Substitutions in a minibinder against a DUF4398 protein

The target is a DUF4398 domain-containing protein from a Planctomycetaceae bacterium.

Target sequence: MRTHALYLSTICLGLLATIGLAQQGGKPEEDPREKLLGLREVRLSASVALEQRVEDAYDRGLATMAERLHAAELRFEAEFEMSDHDGRVELCRKAVERARTLERHAKGLEQAGASPIPYSLAKLHRLELEIELQKLLIEQQENQ

Starting minibinder: MPEQFAAFLRGYRDEVREHADDPETLAFIRREGERTFERAVELLLERGVEPEDLREVVRAARADPDYPPGLLDLAEREIERQAGR

Folding the sequences together gives this model.
Amino acid sequence: MRTHALYLSTICLGLLATIGLAQQGGKPEEDPREKLLGLREVRLSASVALEQRVEDAYDRGLATMAERLHAAELRFEAEFEMSDHDGRVELCRKAVERARTLERHAKGLEQAGASPIPYSLAKLHRLELEIELQKLLIEQQENQ
Amino acid sequence: MPEQFAAFLRGYRDEVREHADDPETLAFIRREGERTFERAVELLLERGVEPEDLREVVRAARADPDYPPGLLDLAEREIERQAGR
């Protein structure tokens, strides 16, 4: 899993939208900052719903470990983007604990005779989260 | 192969103990454990492990006071459900 850096949007569109609203005389266009926050909230809600659907499908044998991990990554990214640094550290610590659980149980199933692929995926998922956590802690130390 | 089931039970015991004060994480661990017990018992029985060997693993684990009481009951119920007795 990879944490996506925020892409800086160009600010020029905000100036043009303001001029356009004045000229049209129509309904005011939503402030871009408020629209962005709304979109982030909708994305978070969608990622939570997706994760629940994937988990339910997994219980029925209709989804894979790969799909579970992908849904978890999408939710993590949605929450991460909306969090300040302290929230990101806490989010990451909780994600690492859940990833350790998934990895342990996938390893147990491999040892019982299941495919090794789910264990390998869960291990890499956990490692990516631990790497992200260390990056956050290093950044925290550098800002002190 | 019964040794692998015993190792899984020990790991689950330790995982529950580590997060005793974190109800959200415990709920996730317990839900994943239910899935894992069902699947692991299924796989082991398909590979020819005798149900009695799995029962003996649970009996031996009951001597260890560090096991959460419900964990071993869950494992035993799943063994019996799948053995068809």

All structures and binding effects described here are computed rather than measured.

The first mutant makes the substitution L43→M in the starting binder, our initial reference, and predicted binding is about the same. Leucine, on the binder's second helix, rests against target A112, G113 and A114, while methionine trades G113 for L109. Either hydrophobic side chain seems to suit this patch, and the reference keeps leucine.

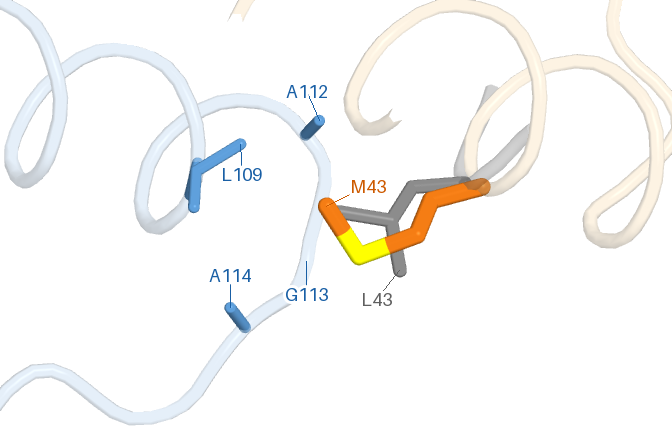
L43→M, with the old side chain in gray, the new one in orange and target L109, A112, G113 and A114 in blue. Only one of the repeated predictions is pictured each time, with dashes for its possible hydrogen bonds; the description keeps to bonds found in a majority of the models.

Q4→F, on the binder's first helix, also leaves predicted binding essentially unchanged. Glutamine and phenylalanine both lie against target Q111, so the aromatic ring finds no new partner. Glutamine stays.

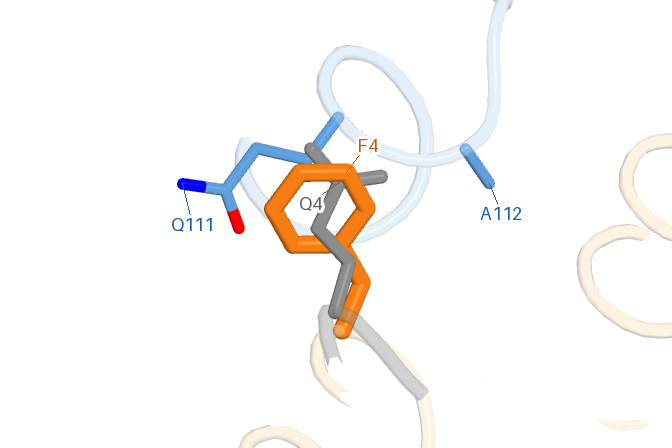
Q4→F beside target Q111 and A112.

Combining E24→Y, F28→Q and R47→E is predicted to diminish binding greatly. The mutant has no reliable pose, so only the old contacts offer clues. Binder E24 forms salt bridges with target K94 and R98, F28 covers target R98, T101 and L102, and R47 hydrogen bonds to the target backbone at Q111 and A112. Disrupting any of these could be costly.

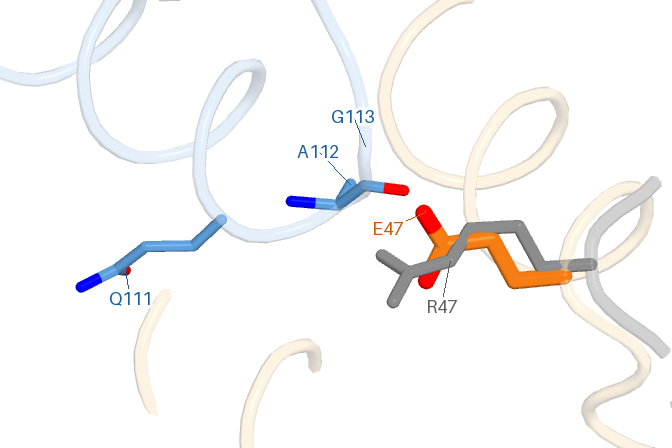
R47→E, overlaid on the reference pose, near target Q111, A112 and G113.

With E15→R, F28→M and A40→V, predicted binding falls steeply, and the binder cannot be placed with confidence. In the reference, binder E15 pairs with target R104 and hydrogen bonds to T101 and H105. Arginine would bring positive charges together, a plausible penalty that cannot be separated from the other substitutions.

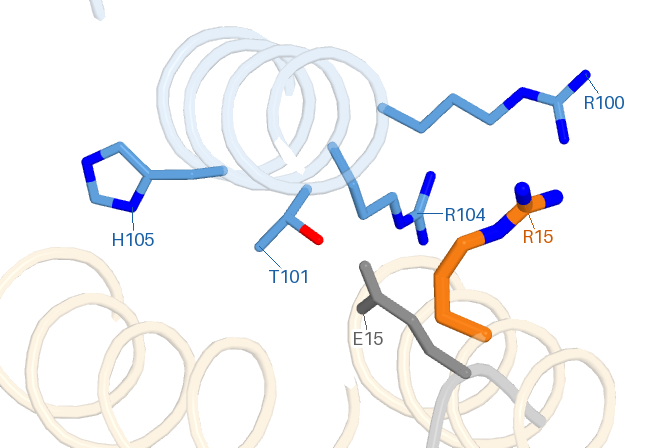
E15→R among target R100, T101, R104 and H105.

The mutant carrying G11→R, T36→V and R47→N is predicted to bind far more weakly, and its pose is uncertain. Valine lacks the hydroxyl that lets binder T36 hydrogen bond to target H105, while arginine at binder position 11 could repel target R104. Shortening binder R47 may contribute too.

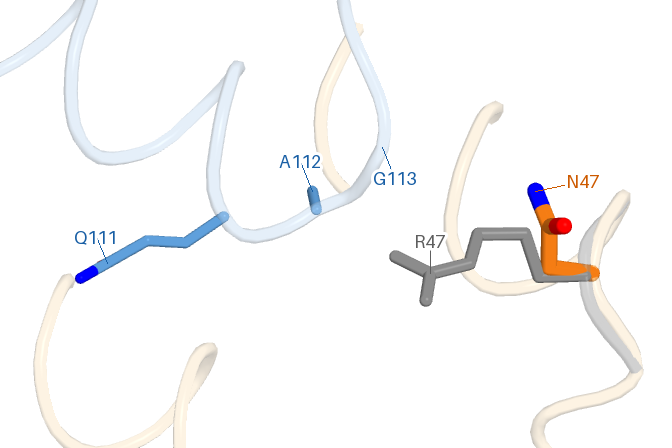
R47→N, overlaid on the reference pose, with target Q111, A112 and G113.

G11→S alone is predicted to boost binding. Both glycine and serine only graze target R104, and binder F8 and E32 lose contact with target H105, so the contacts do not explain the gain. Serine may steady the first helix, since glycine's flexibility tends to disfavor helices. This mutant becomes the reference.

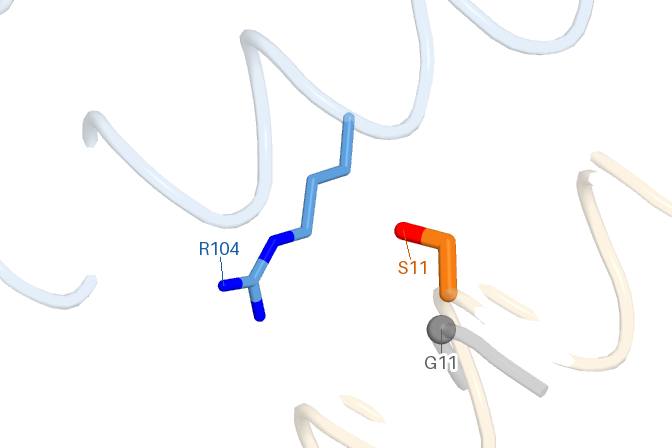
G11→S next to target R104.

On that background, R31→W sharply diminishes predicted binding. Binder R31 has no persistent target contact in the reference, and the mutant has no dependable pose, leaving the cause unclear. The arginine does pair with target D59 in the starting design, so a bulky ring may be ill suited to these charged surroundings.

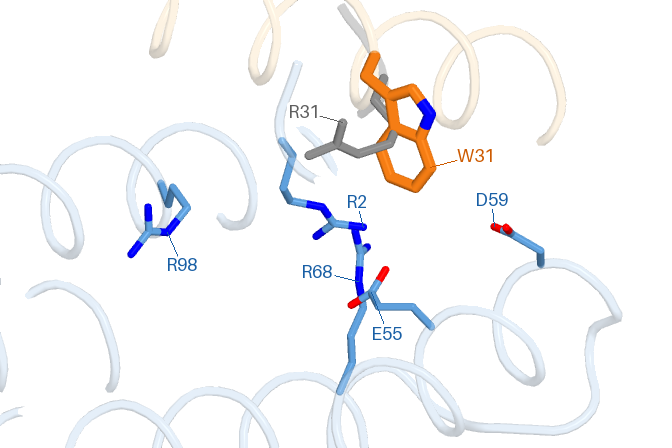
R31→W near target E55, D59, R68 and R98.

E15→Y is predicted to diminish binding greatly. The binder's glutamate hydrogen bonds to target T101 and forms a salt bridge with R104, while lying against both. Tyrosine is larger and uncharged. No trustworthy pose emerges, but this single substitution suggests that glutamate's size, charge or both matter here.

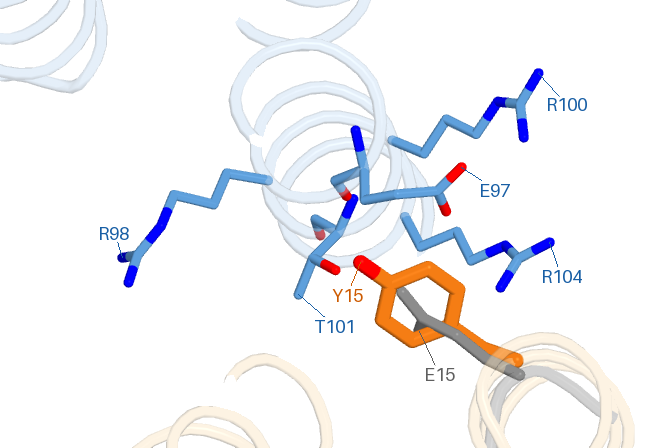
E15→Y, overlaid on the reference pose, near target E97, T101 and R104.

Together, E15→K, F28→E and R35→K bring a large drop in predicted binding. The mutant's placement is unresolved. Lysine at binder position 15 would face the like charge of target R104, and glutamate at 28 would put a charge where a ring covers target T101 and L102. Lysine at 35 keeps its charge but has less reach than arginine.

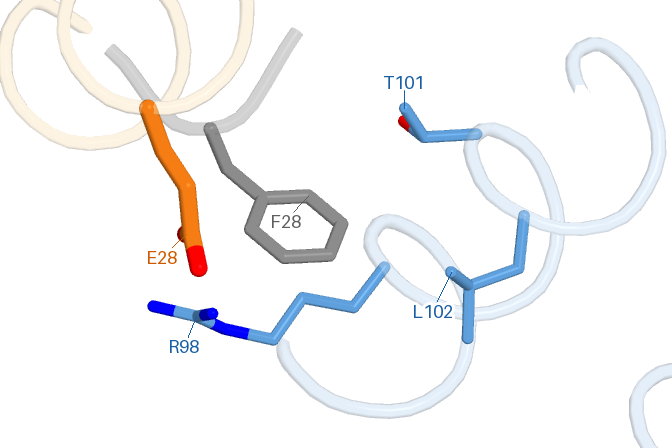
F28→E, overlaid on the reference pose, against target R98, T101 and L102.

The set E15→Q, E24→D and R35→N is also predicted to diminish binding greatly. Binder Q15 keeps the hydrogen bond to target T101 but loses the salt bridge to R104. The shorter D24 no longer holds target K94 or R98, and N35 replaces salt bridges to target E55 and D59 with a hydrogen bond to D59. Lost charge pairing is a likely cause, even though binder R31 now pairs with target D59.

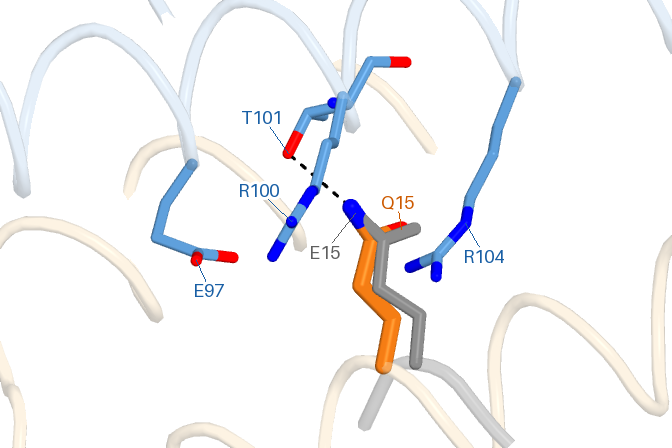
E15→Q with target E97, R100, T101 and R104.

For Q4→R, E32→Q and R39→D, the prediction is much weaker binding, without a reliable pose. Neutralizing binder E32 would remove its salt bridge to target R68. Aspartate at binder position 39 would also be a short substitute for the arginine that lies along target L109.

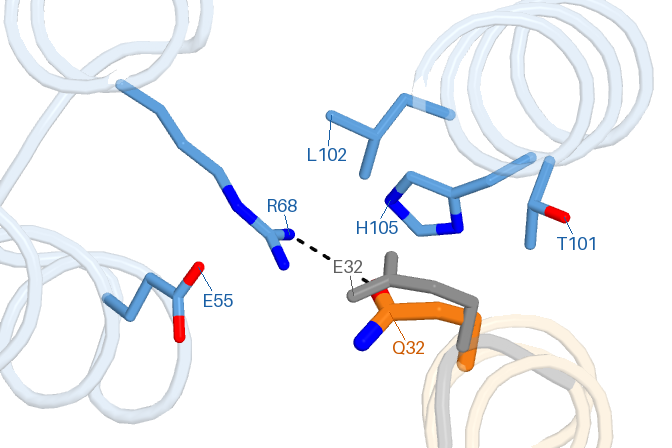
E32→Q among target E55, R68, T101, L102 and H105.

R35→D by itself is predicted to diminish binding severely. The binder's arginine forms salt bridges with target E55 and D59, whereas aspartate loses them and puts a negative charge near D59. Although target R68 is close by, this site appears to prefer a positive partner.

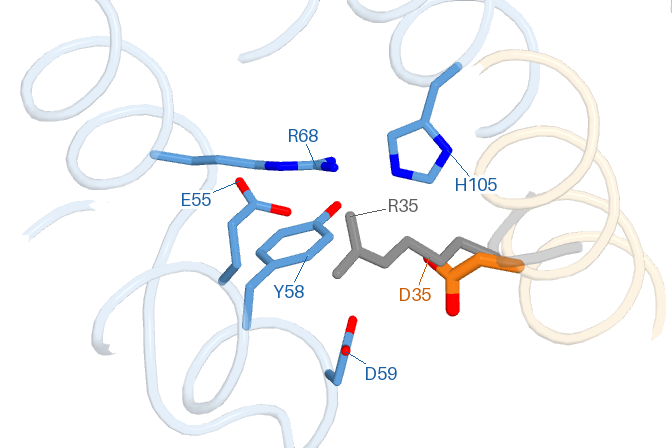
R35→D near target E55, Y58, D59 and R68.

Tested alone, R47→N diminishes predicted binding. Asparagine preserves the hydrogen bond to the backbone of target A112 but gives up arginine's packing against A112 and G113. The long side chain therefore seems to contribute surface contact as well as a polar tip.

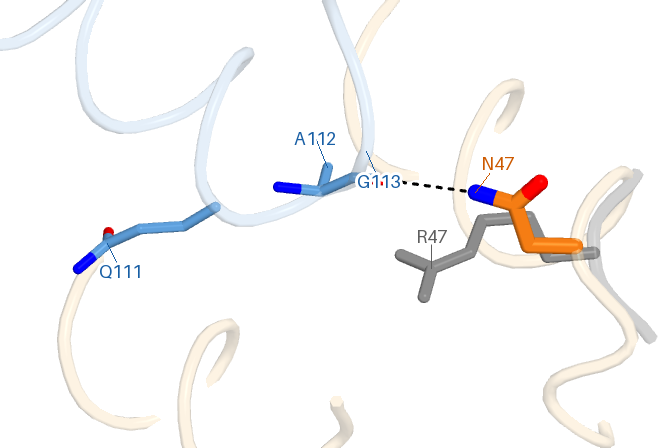
R47→N beside target Q111, A112 and G113.

Y12→G, T25→M and A40→V are jointly predicted to boost binding. Binder M25 settles against target E97 and R98, and V40 against target L109 and A112, where the smaller originals hardly reach the target. Binder G12 only brushes target R104, but nearby F8 gains contact with target R104 and G108. Fuller packing may explain the gain, though no substitution is isolated. All three join S11 in the new reference.

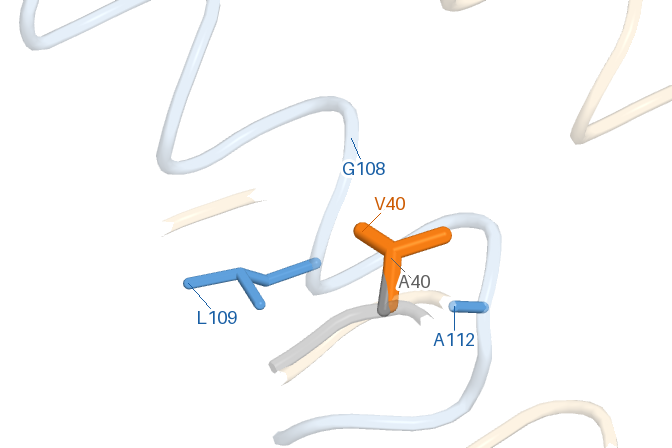
A40→V facing target G108, L109 and A112.

Adding E15→Y, H19→F and L43→R greatly diminishes modelled binding and leaves the pose in doubt. Tyrosine at binder position 15 is already unfavorable alone in an earlier reference. Phenylalanine also cannot reproduce the hydrogen bond from binder H19 to target E97, and R43 would bring a charge to the nonpolar target A112 and A114.

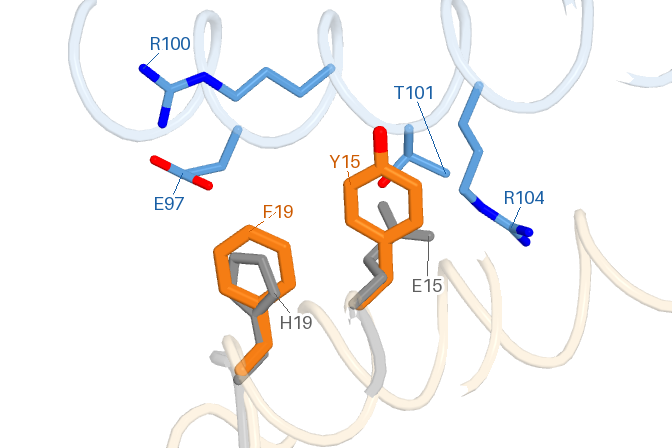
E15→Y and H19→F, overlaid on the reference pose, with target E97, R100, T101 and R104.

A mutant with F28→Y, I29→V and E32→Q is predicted to bind more weakly. Binder Y28 loses phenylalanine's contact with target L102, while position 29 stays marginal. Q32 hydrogen bonds to target R68 in place of a salt bridge, and binder R35 loses its salt bridges to target E55 and D59. These neighboring charges may work as a network, in which changing one disturbs others.

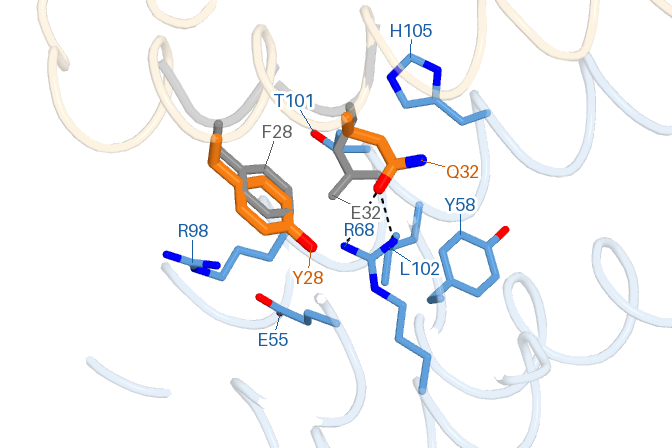
E32→Q and F28→Y near target E55, R68, R98, T101 and L102.

S11→D, E32→R and L43→M together are predicted to diminish binding greatly. No convincing pose is found. Methionine at 43 is tolerated in the starting binder, which points toward the other changes. Arginine at binder position 32 would confront target R68, though an effect of D11 cannot be excluded.

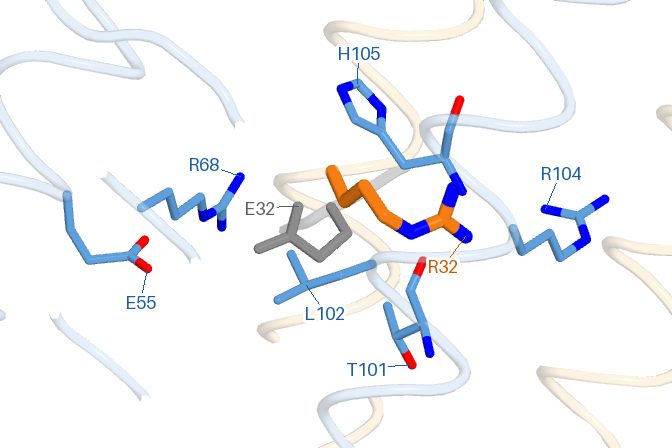
E32→R among target E55, R68, T101, L102 and H105.

G12→E, V40→Q and L44→Y together are predicted to boost binding. Binder E12 gains a salt bridge to target R104 and a hydrogen bond to H105. Q40 exchanges valine's contact with target L109 for a hydrogen bond to the backbone of G108, and both Q40 and Y44 remain against target A112. The new polar contacts may outweigh those lost by binder Q4 and F8, but the credit belongs to the set, which is kept.

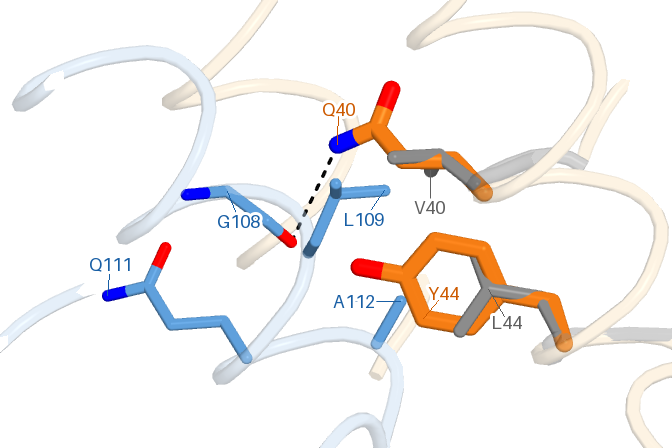
V40→Q and L44→Y beside target G108, L109, Q111 and A112.

The best design overall carries G11→S, Y12→E, T25→M, A40→Q and L44→Y, and is predicted to bind far better than the start, with a confidently modelled interface.

Final minibinder: MPEQFAAFLRSERDEVREHADDPEMLAFIRREGERTFERQVELYLERGVEPEDLREVVRAARADPDYPPGLLDLAEREIERQAGR

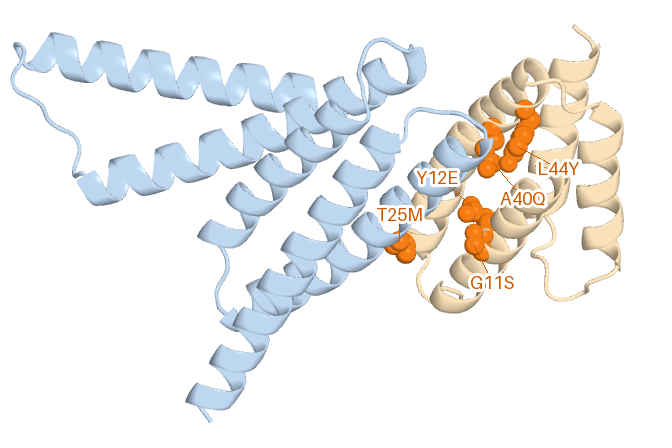
The final complex, with the target in pale blue, the binder in pale orange and side chains that differ from the start as orange spheres.

The predictions favor a binder that matches this target's charges. The clearest cases are glutamate at binder position 15, facing target T101 and R104, and arginine at 35, facing target E55 and D59. Combined substitutions also support glutamates at binder positions 12 and 32, paired with target R104 and R68 respectively.

Around these charges, the favored binder places nonpolar M25 and F28 along the target helix from E97 to L102, and offers hydrogen bonds from H19, T36 and Q40. Near target A112 it has a hydrophobic residue at 43, tyrosine at 44 and a long arginine at 47. Of these, only positions 43 and 47 are tested alone. Serine is preferred to glycine at binder position 11.

The predictions argue against reversing or neutralizing the binder's paired charges, shortening R47, or putting tryptophan at 31. Every mutant that replaces binder F28 also fares worse, although always alongside other substitutions.